Biochemist: A helical tryptophan stands out at this site on the target, a DUF2383 domain-containing protein from Eubacteriales.

The target sequence is: MDNSTKKLLEECSVGCKMGIESMEQVQHHVTDTKIAATIEKSCSKHKELEEEISKILLRAGQPEKEPGVMVSTFSWMTTGVKMMTGEDENKQAVKIIMNGCNMGTQSITEAMHQCKDASSESISIAKKLIGMEENLRDDMQKYL

The starting minibinder, 63 residues long, is: NIFLKYFRIQATNPTFSEPERAASQDAYDAVERAIRDGLSDEEVARVADDAQIVVAKVVLKSN

Folding the sequences together gives this model.
Amino acid sequence: MDNSTKKLLEECSVGCKMGIESMEQVQHHVTDTKIAATIEKSCSKHKELEEEISKILLRAGQPEKEPGVMVSTFSWMTTGVKMMTGEDENKQAVKIIMNGCNMGTQSITEAMHQCKDASSESISIAKKLIGMEENLRDDMQKYL
Amino acid sequence: NIFLKYFRIQATNPTFSEPERAASQDAYDAVERAIRDGLSDEEVARVADDAQIVVAKVVLKSN
């Protein structure tokens, strides 16, 4: 596996893991059933994609780096959830999720530009992740 | 550094409001300063966490 393909897949995996953690933490604060169902569906899609990426990396002898950096990153990304008030938590959750989607789209787009020589499979995965972020953002926007 | 990356993204993303981008730029500068001053990885992470609290208050307040 070349370095560009590895880098792009690792960026996508981090993006999925950060998104999954955010969605799981935000879900504890969501009372609107339509919002909750939307988040759960997207979280499942992110888990499936992360599992696909993990298998590709494992088959290539490139197992993902484990947990010290990820623990600090997960604590940092859930800061918004910890600051949620009891007032209008559904809209706060929507805003946190939309911000995450917008950050994720930018991060993966930049990674694709840096990794133009990556494999067609990894580029397809990155485009799929961007599409998932855009769809989740659009679905959440309806609830503002 | 992963904190610098994401604070820069927050500071430059056009979907964020100007106050959110400004707070994120201040957060970036604080982390960069902590790294430049030779703080440990644990202390840099704490600087990043504290800075993100400020950003989060701006994000949630802007309803």

How do they meet?

Structural biologist: That tryptophan, target Trp76, lies against the binder's first and third helices, while the loop after the first helix reaches target Asn102 and Gln106. All structures and binding effects here are computed, so they are presumably reasonable estimates, but none is measured.

Biochemist: Take p.Ile2Asn/p.Tyr6Ile, in the binder's first helix. Ile2 touches target Thr73, and Tyr6 rests against target Met18, Trp76 and Met103. Will the target be bound less tightly?

Structural biologist: Yes, far less tightly, the prediction says, so the start remains our baseline. The mutant has no reliable placement. Losing hydrophobic surface probably hurts, though I cannot divide the blame between the edits.

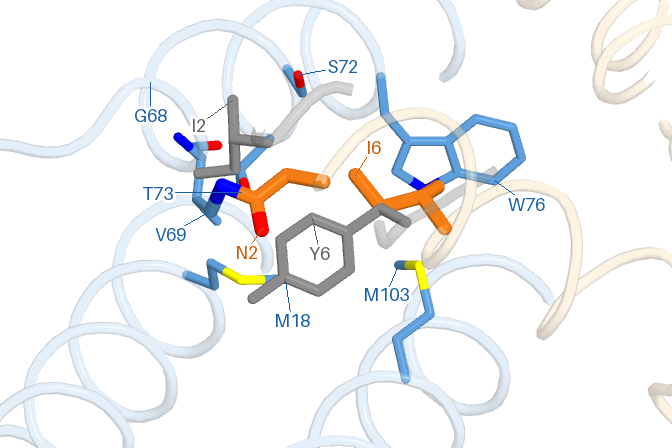
The edits p.Ile2Asn/p.Tyr6Ile, with old side chains gray, new ones orange, and target residues including Met18, Thr73, Trp76 and Met103 blue. Dashes in these pictures mark polar contacts in a single prediction; the description keeps to bonds found in a majority of the models.

Biochemist: In the binder's loop, Thr15 lies against target Asn102 and hydrogen-bonds to it. Does p.Thr15Ala leave binding unchanged?

Structural biologist: No, predicted binding goes down sharply, and no dependable arrangement emerges. Alanine lacks the hydroxyl, so this version of the binder may rely on that hydrogen bond.

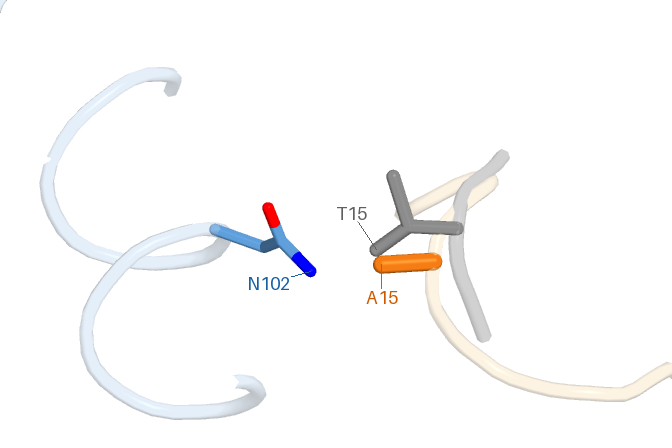
The edit p.Thr15Ala, overlaid on the baseline pose beside target Asn102.

Biochemist: Binder Arg8, in the first helix, forms a salt bridge with target Glu110. Does p.Arg8Gln weaken binding?

Structural biologist: Yes, it is predicted to, greatly. The new contacts are uncertain, but neutral glutamine cannot supply the charge pairing, which is a likely cause.

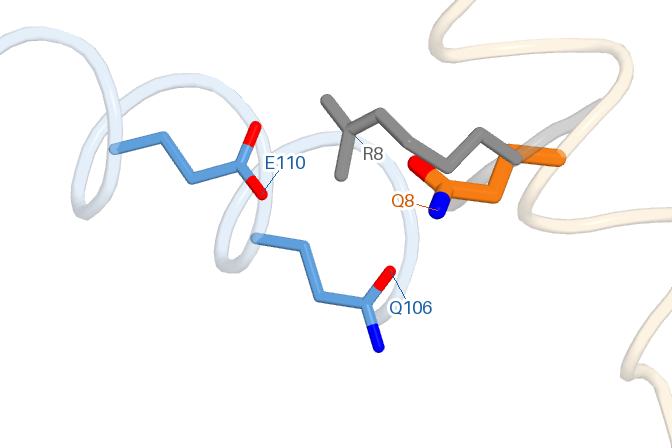
The edit p.Arg8Gln near target Gln106 and Glu110.

Biochemist: On the binder's third helix, Gln52 touches target Trp76 and Thr79, and Ala56 also meets Thr79. Will the target be bound less tightly after p.Gln52Tyr/p.Ala56Asn?

Structural biologist: No, about equally tightly in the prediction, and the baseline stays. Tyr52 keeps the old partners and adds target Ser75, while Asn56 meets target Gly80 and Met83 instead of Thr79. The edits could each be neutral, or could offset one another.

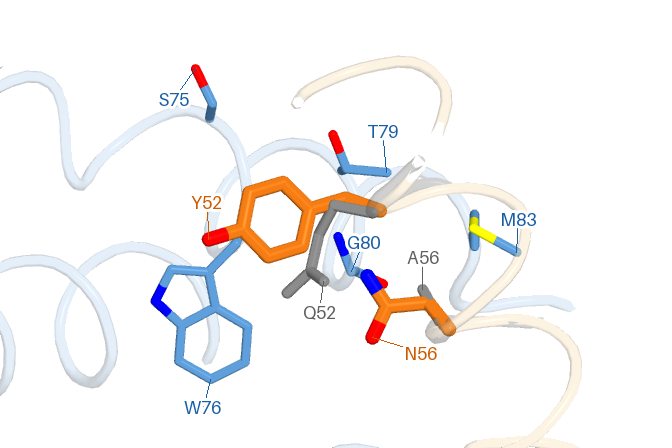
The edits p.Gln52Tyr/p.Ala56Asn with target Ser75, Trp76, Thr79, Gly80 and Met83.

Biochemist: Binder Lys57, on that same helix, leans on target Met83. Does p.Lys57Arg leave binding unchanged?

Structural biologist: No, predicted binding goes up, and this becomes the baseline. Arg57 only grazes Met83, but binder Phe3 gains contact with target Ser72, and binder Asp49 now hydrogen-bonds to target Ser75 and the Trp76 backbone. Binder Ala56 loses target Thr79. The benefit may come indirectly, from a shift in how the binder sits.

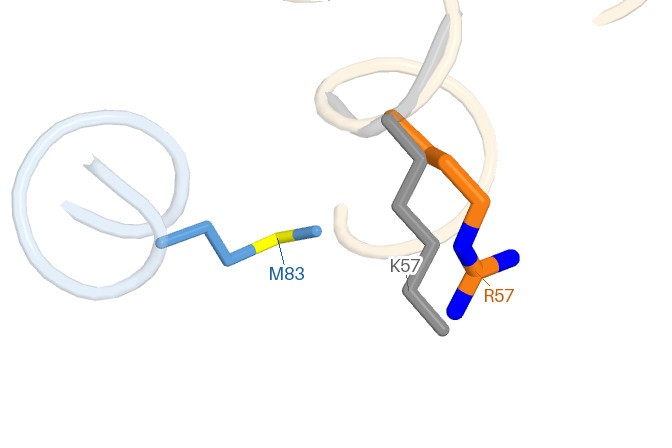
The edit p.Lys57Arg beside target Met83.

Biochemist: In the binder's loop, Asn13 hydrogen-bonds to the target's Asn102 backbone and to Gln106, which it also lies against. Binder Phe16 covers target Asn99 and Met103. Does p.Asn13Leu/p.Phe16Trp weaken binding?

Structural biologist: Yes, severely, by prediction, leaving no trustworthy picture of the complex. Leucine's side chain cannot make those hydrogen bonds, and tryptophan may crowd the loop. Either could be responsible.

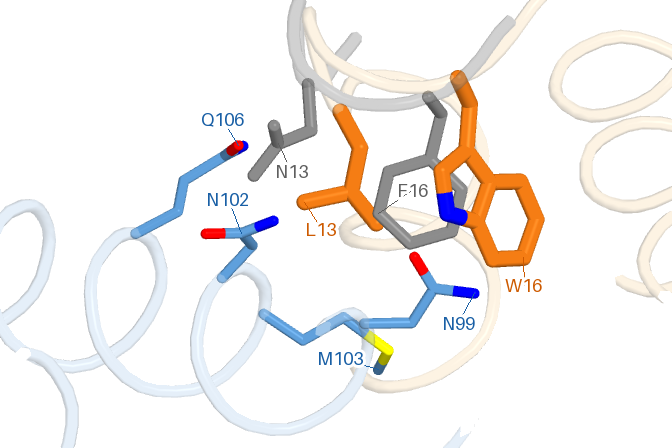
The edits p.Asn13Leu/p.Phe16Trp with target Asn99, Asn102, Met103 and Gln106.

Biochemist: Binder Gln52 still rests on target Trp76 and Thr79. Will the target be bound less tightly after p.Gln52Tyr alone?

Structural biologist: Yes, much less tightly, as modelled. Tyr52 keeps both partners, but binder Phe3 loses target Ser72, binder Gln10 loses target Trp76, and binder Asp49 loses its bond to target Ser75. Perhaps the ring nudges the helices out of place. The earlier mutant with this tyrosine has Asn56 and Lys57, and either difference might explain its tolerance.

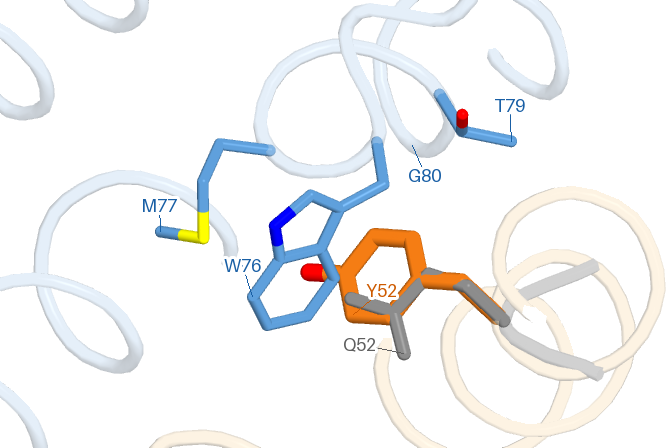
The edit p.Gln52Tyr near target Trp76, Met77, Thr79 and Gly80.

Biochemist: Back to binder Arg8 and its salt bridge with target Glu110. Does p.Arg8Lys leave binding unchanged?

Structural biologist: No, computed binding goes down. Lys8 finds no lasting partner, although binder Arg57 settles against target Met83. Charge alone seems insufficient, and arginine's longer reach and broad guanidinium group probably matter.

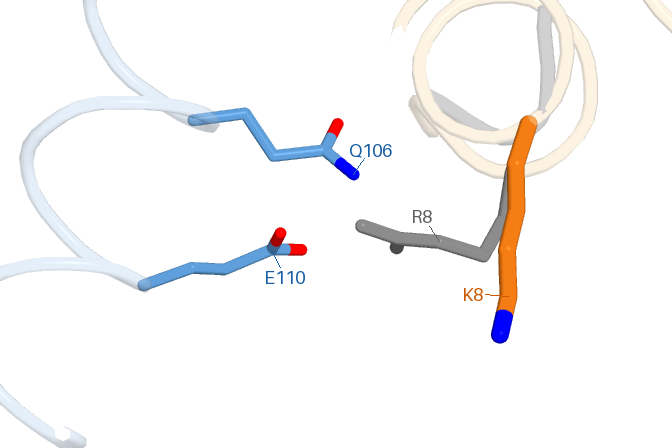
The edit p.Arg8Lys near target Gln106 and Glu110.

Biochemist: Asp49, on the binder's third helix, hydrogen-bonds to target Ser75 and the Trp76 backbone. Does p.Asp49Tyr weaken binding?

Structural biologist: Yes, a large loss is predicted, and the binder's position becomes uncertain. A bulky phenol presumably cannot reproduce the bonds of a compact carboxylate.

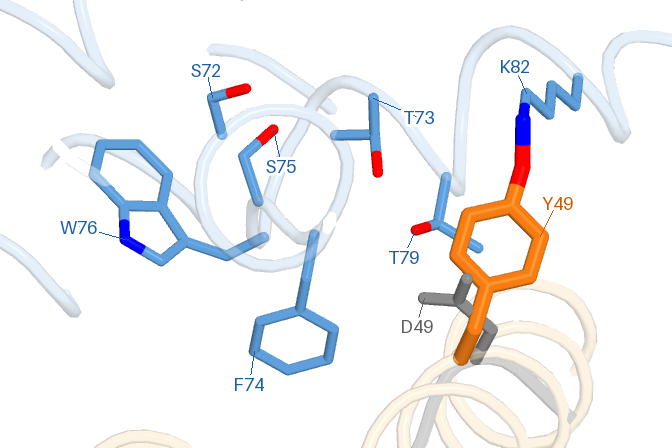
The edit p.Asp49Tyr among target residues including Ser72, Ser75, Trp76 and Thr79.

Biochemist: Binder Ile2 only brushes target Val14 and Thr73 in this baseline. Will the target be bound less tightly after p.Ile2Leu?

Structural biologist: Yes, far less tightly, according to the prediction, with no convincing fit. Leucine branches at a different carbon, but such light contacts do not explain so large an effect.

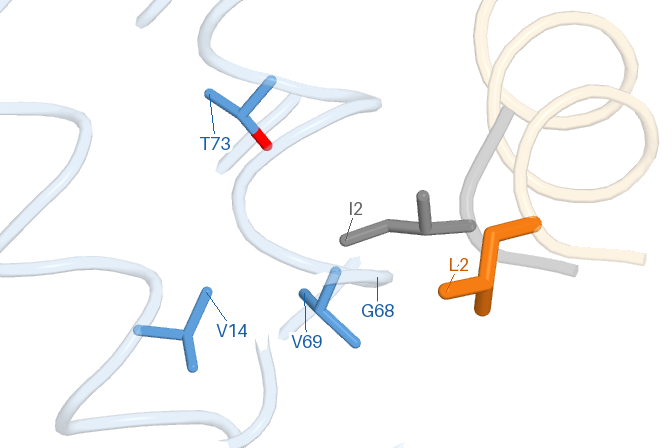
The edit p.Ile2Leu with target Val14, Gly68, Val69 and Thr73.

Biochemist: Binder Asn13 bonds to target Asn102 and Gln106, and binder Asp49 to target Ser75 and Trp76. Does p.Asn13Gln/p.Asp49Leu leave binding unchanged?

Structural biologist: No, expected binding falls steeply, and the mutant cannot be placed reliably. Glutamine carries its amide farther out, and leucine has no polar side-chain atoms. Both sets of bonds may suffer, but the effects are not separated here.

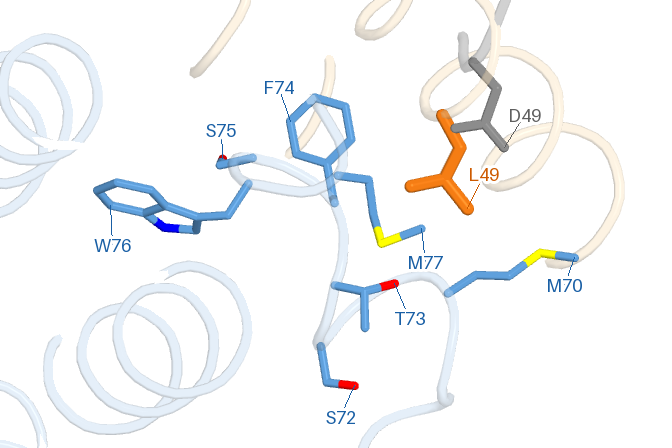
The edit p.Asp49Leu among target residues including Ser72, Ser75 and Trp76.

Biochemist: Ile9, in the binder's first helix, nestles against target Met103, Gln106 and Ser107. Does p.Ile9Val weaken binding?

Structural biologist: Yes, the predicted drop is large, with no clear bound arrangement. Valine is just one carbon smaller, which suggests that this space needs filling closely.

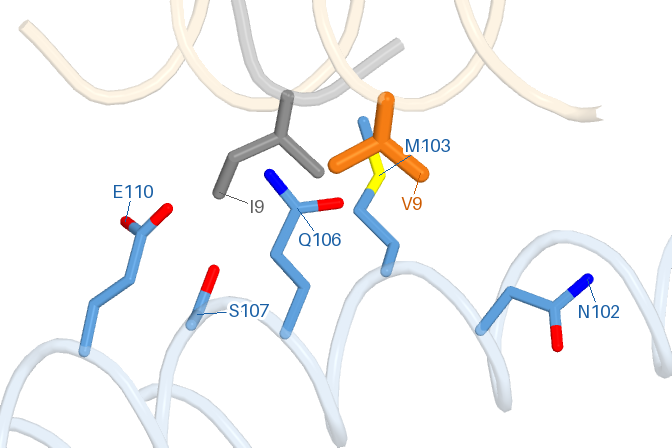
The edit p.Ile9Val near target residues including Met103, Gln106 and Ser107.

Biochemist: The baseline still pairs binder Arg8 with target Glu110. Will the target be bound less tightly after p.Arg8Ala?

Structural biologist: Yes, much less tightly in the prediction. Ala8 has no stable contact. Binder Arg57 gains packing against target Met83, but binder Phe3, Lys5 and Gln10 lose their links to target Ser72, Ser107 and Trp76, respectively. The salt bridge may help seat the whole first helix.

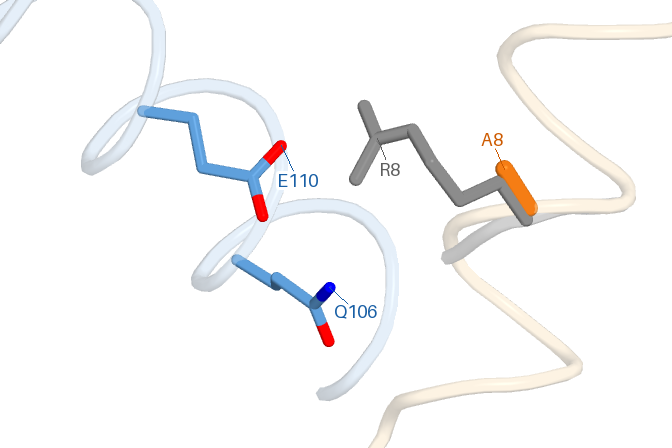
The edit p.Arg8Ala near target Gln106 and Glu110.

Biochemist: And binder Ile9 again, against target Met103, Gln106 and Ser107: does p.Ile9Leu leave binding unchanged?

Structural biologist: No, modelled binding goes far down, and the new contacts cannot be trusted. Leucine matches isoleucine in size, so, taken with valine, it suggests that both volume and branching matter.

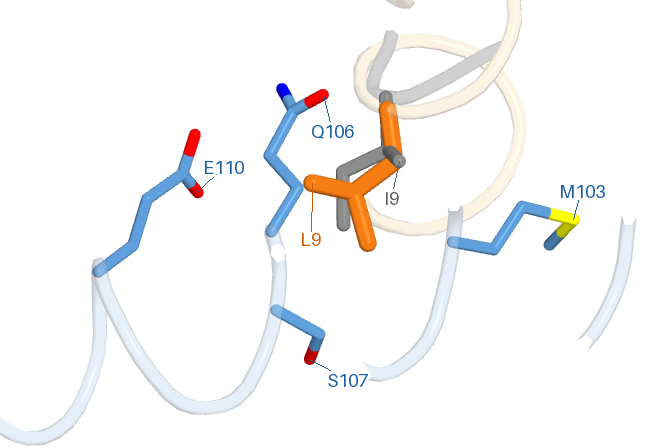
The edit p.Ile9Leu, overlaid on the baseline pose with target Met103, Gln106, Ser107 and Glu110.

Biochemist: Binder Asn13 bridges the target's Asn102 backbone and Gln106. Does p.Asn13Thr weaken binding?

Structural biologist: Yes, it is expected to, by a wide margin, and the docking is uncertain. Threonine is polar, but its short, branched side chain probably cannot span those partners.

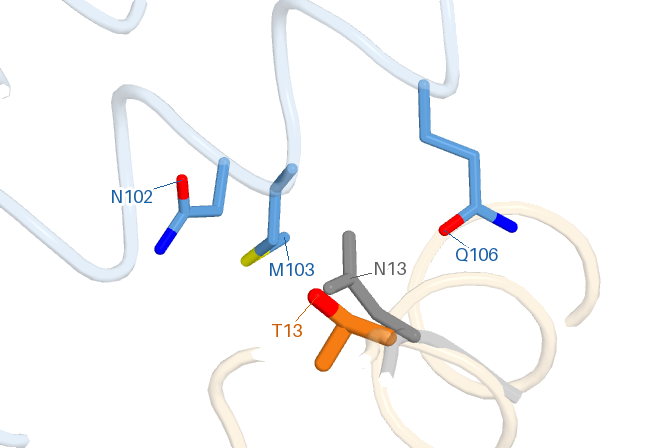
The edit p.Asn13Thr, overlaid on the baseline pose with target Asn102, Met103 and Gln106.

Biochemist: Starting from those same hydrogen bonds, will the target be bound less tightly after p.Asn13Asp?

Structural biologist: Yes, far less tightly, as computed. Asp13 merely skims target Asn102. Nearby, binder Thr12 loses its bond to target Gln106, binder Thr15 its packing against target Asn102, and binder Phe16 its contact with target Met103. Aspartate has asparagine's shape but is charged and lacks its hydrogen-bond donor, so the amide likely anchors the loop.

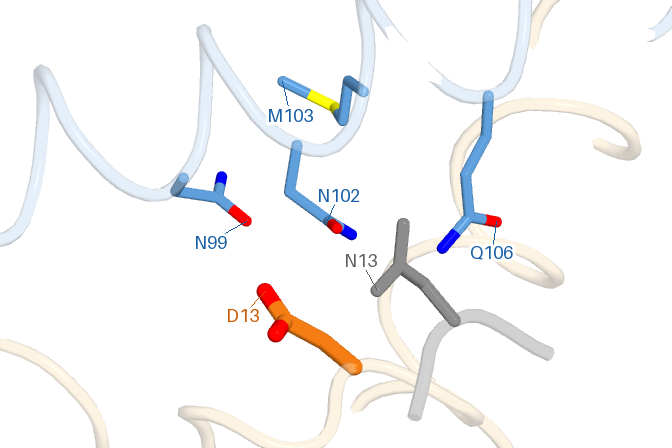
The edit p.Asn13Asp with target Asn99, Asn102, Met103 and Gln106.

Biochemist: Binder Thr15 touches and hydrogen-bonds to target Asn102, while binder Ala56 now sits against target Met83. Does p.Thr15Ala/p.Ala56Met weaken binding?

Structural biologist: No, it strengthens predicted binding, and both edits enter the baseline. Ala15 still touches Asn102 without the bond, and Met56 reaches target Gly80 as well as Met83. Binder Phe16 adds target Asn102, and binder Leu60 gains a backbone hydrogen bond to target Lys95, though binder Thr12 loses its bond to target Gln106.

Methionine may fill the space over glycine, which has no side chain, and offset the cost that p.Thr15Ala shows in the starting design. But no mutant isolates Met56, so the gain belongs to the pair.

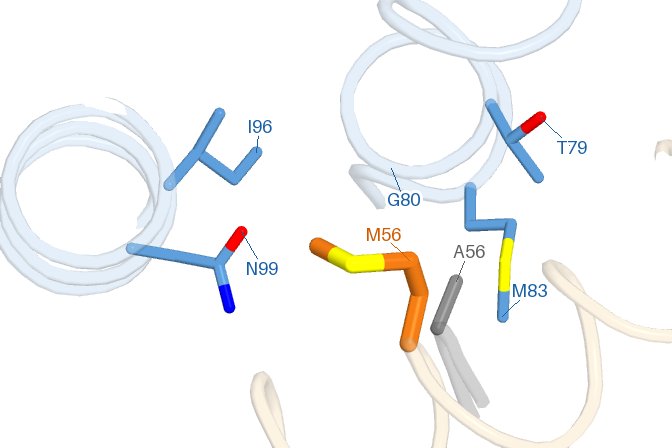
The edit p.Ala56Met with target Thr79, Gly80, Met83, Ile96 and Asn99.

Biochemist: Ser24, in the binder's second helix, has no consistent contact with the target. Does p.Ser24Gly weaken binding?

Structural biologist: No, it is predicted to strengthen it, and the edit is kept. Gly24 has no lasting target partner either. Binder Gln10 trades its contact with target Trp76 for a hydrogen bond to target Asn99, which binder Val59 now touches too. The helices may settle differently, but the contacts do not show why.

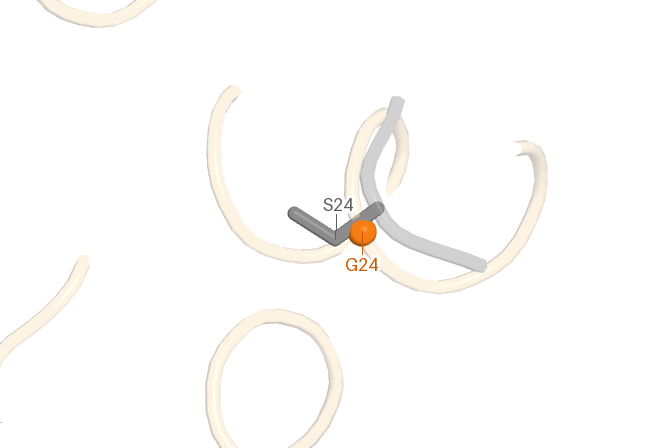
The edit p.Ser24Gly, with no target residue near enough to be drawn.

Biochemist: Which design comes out best overall?

Structural biologist: The one carrying p.Thr15Ala/p.Ser24Gly/p.Ala56Met/p.Lys57Arg. It is predicted to bind far better than the start, and its interface is modelled with confidence.

Its sequence is: NIFLKYFRIQATNPAFSEPERAAGQDAYDAVERAIRDGLSDEEVARVADDAQIVVMRVVLKSN

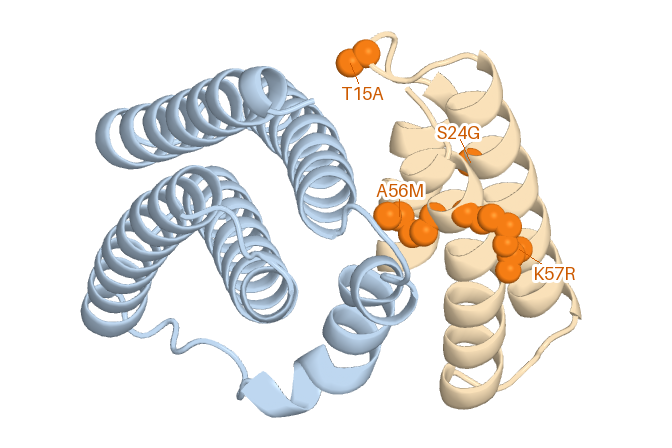
The whole final complex, with the target pale blue, the binder pale orange, and side chains that differ from the start as orange spheres.

Biochemist: What does this target want from a binder?

Structural biologist: The predictions favor closely matched side chains on the binder's first helix and loop: arginine at 8 to reach target Glu110, isoleucine at 9 against target Met103, Gln106 and Ser107, and asparagine at 13 to bridge the target's Asn102 backbone and Gln106. Binder aromatics at 3, 6 and 7 surround target Trp76, binder Phe16 covers target Met103, and binder Lys5 pairs with target Glu11, though none of these is varied alone.

On the third helix, they favor aspartate at 49 for hydrogen bonds to target Ser75 and Trp76, glutamine at 52, and hydrophobic residues at 53, 56 and 60 around target Met83. Binder Met56 is favored together with Ala15, while Arg57 and Gly24 seem to help indirectly.

They argue against shortening binder Arg8, replacing the Asn13 amide, or introducing tyrosine alone at 49 or 52. Even conservative swaps at Ile2 and Ile9 carry large predicted costs, and an edit such as p.Thr15Ala has to be judged together with the rest of the sequence.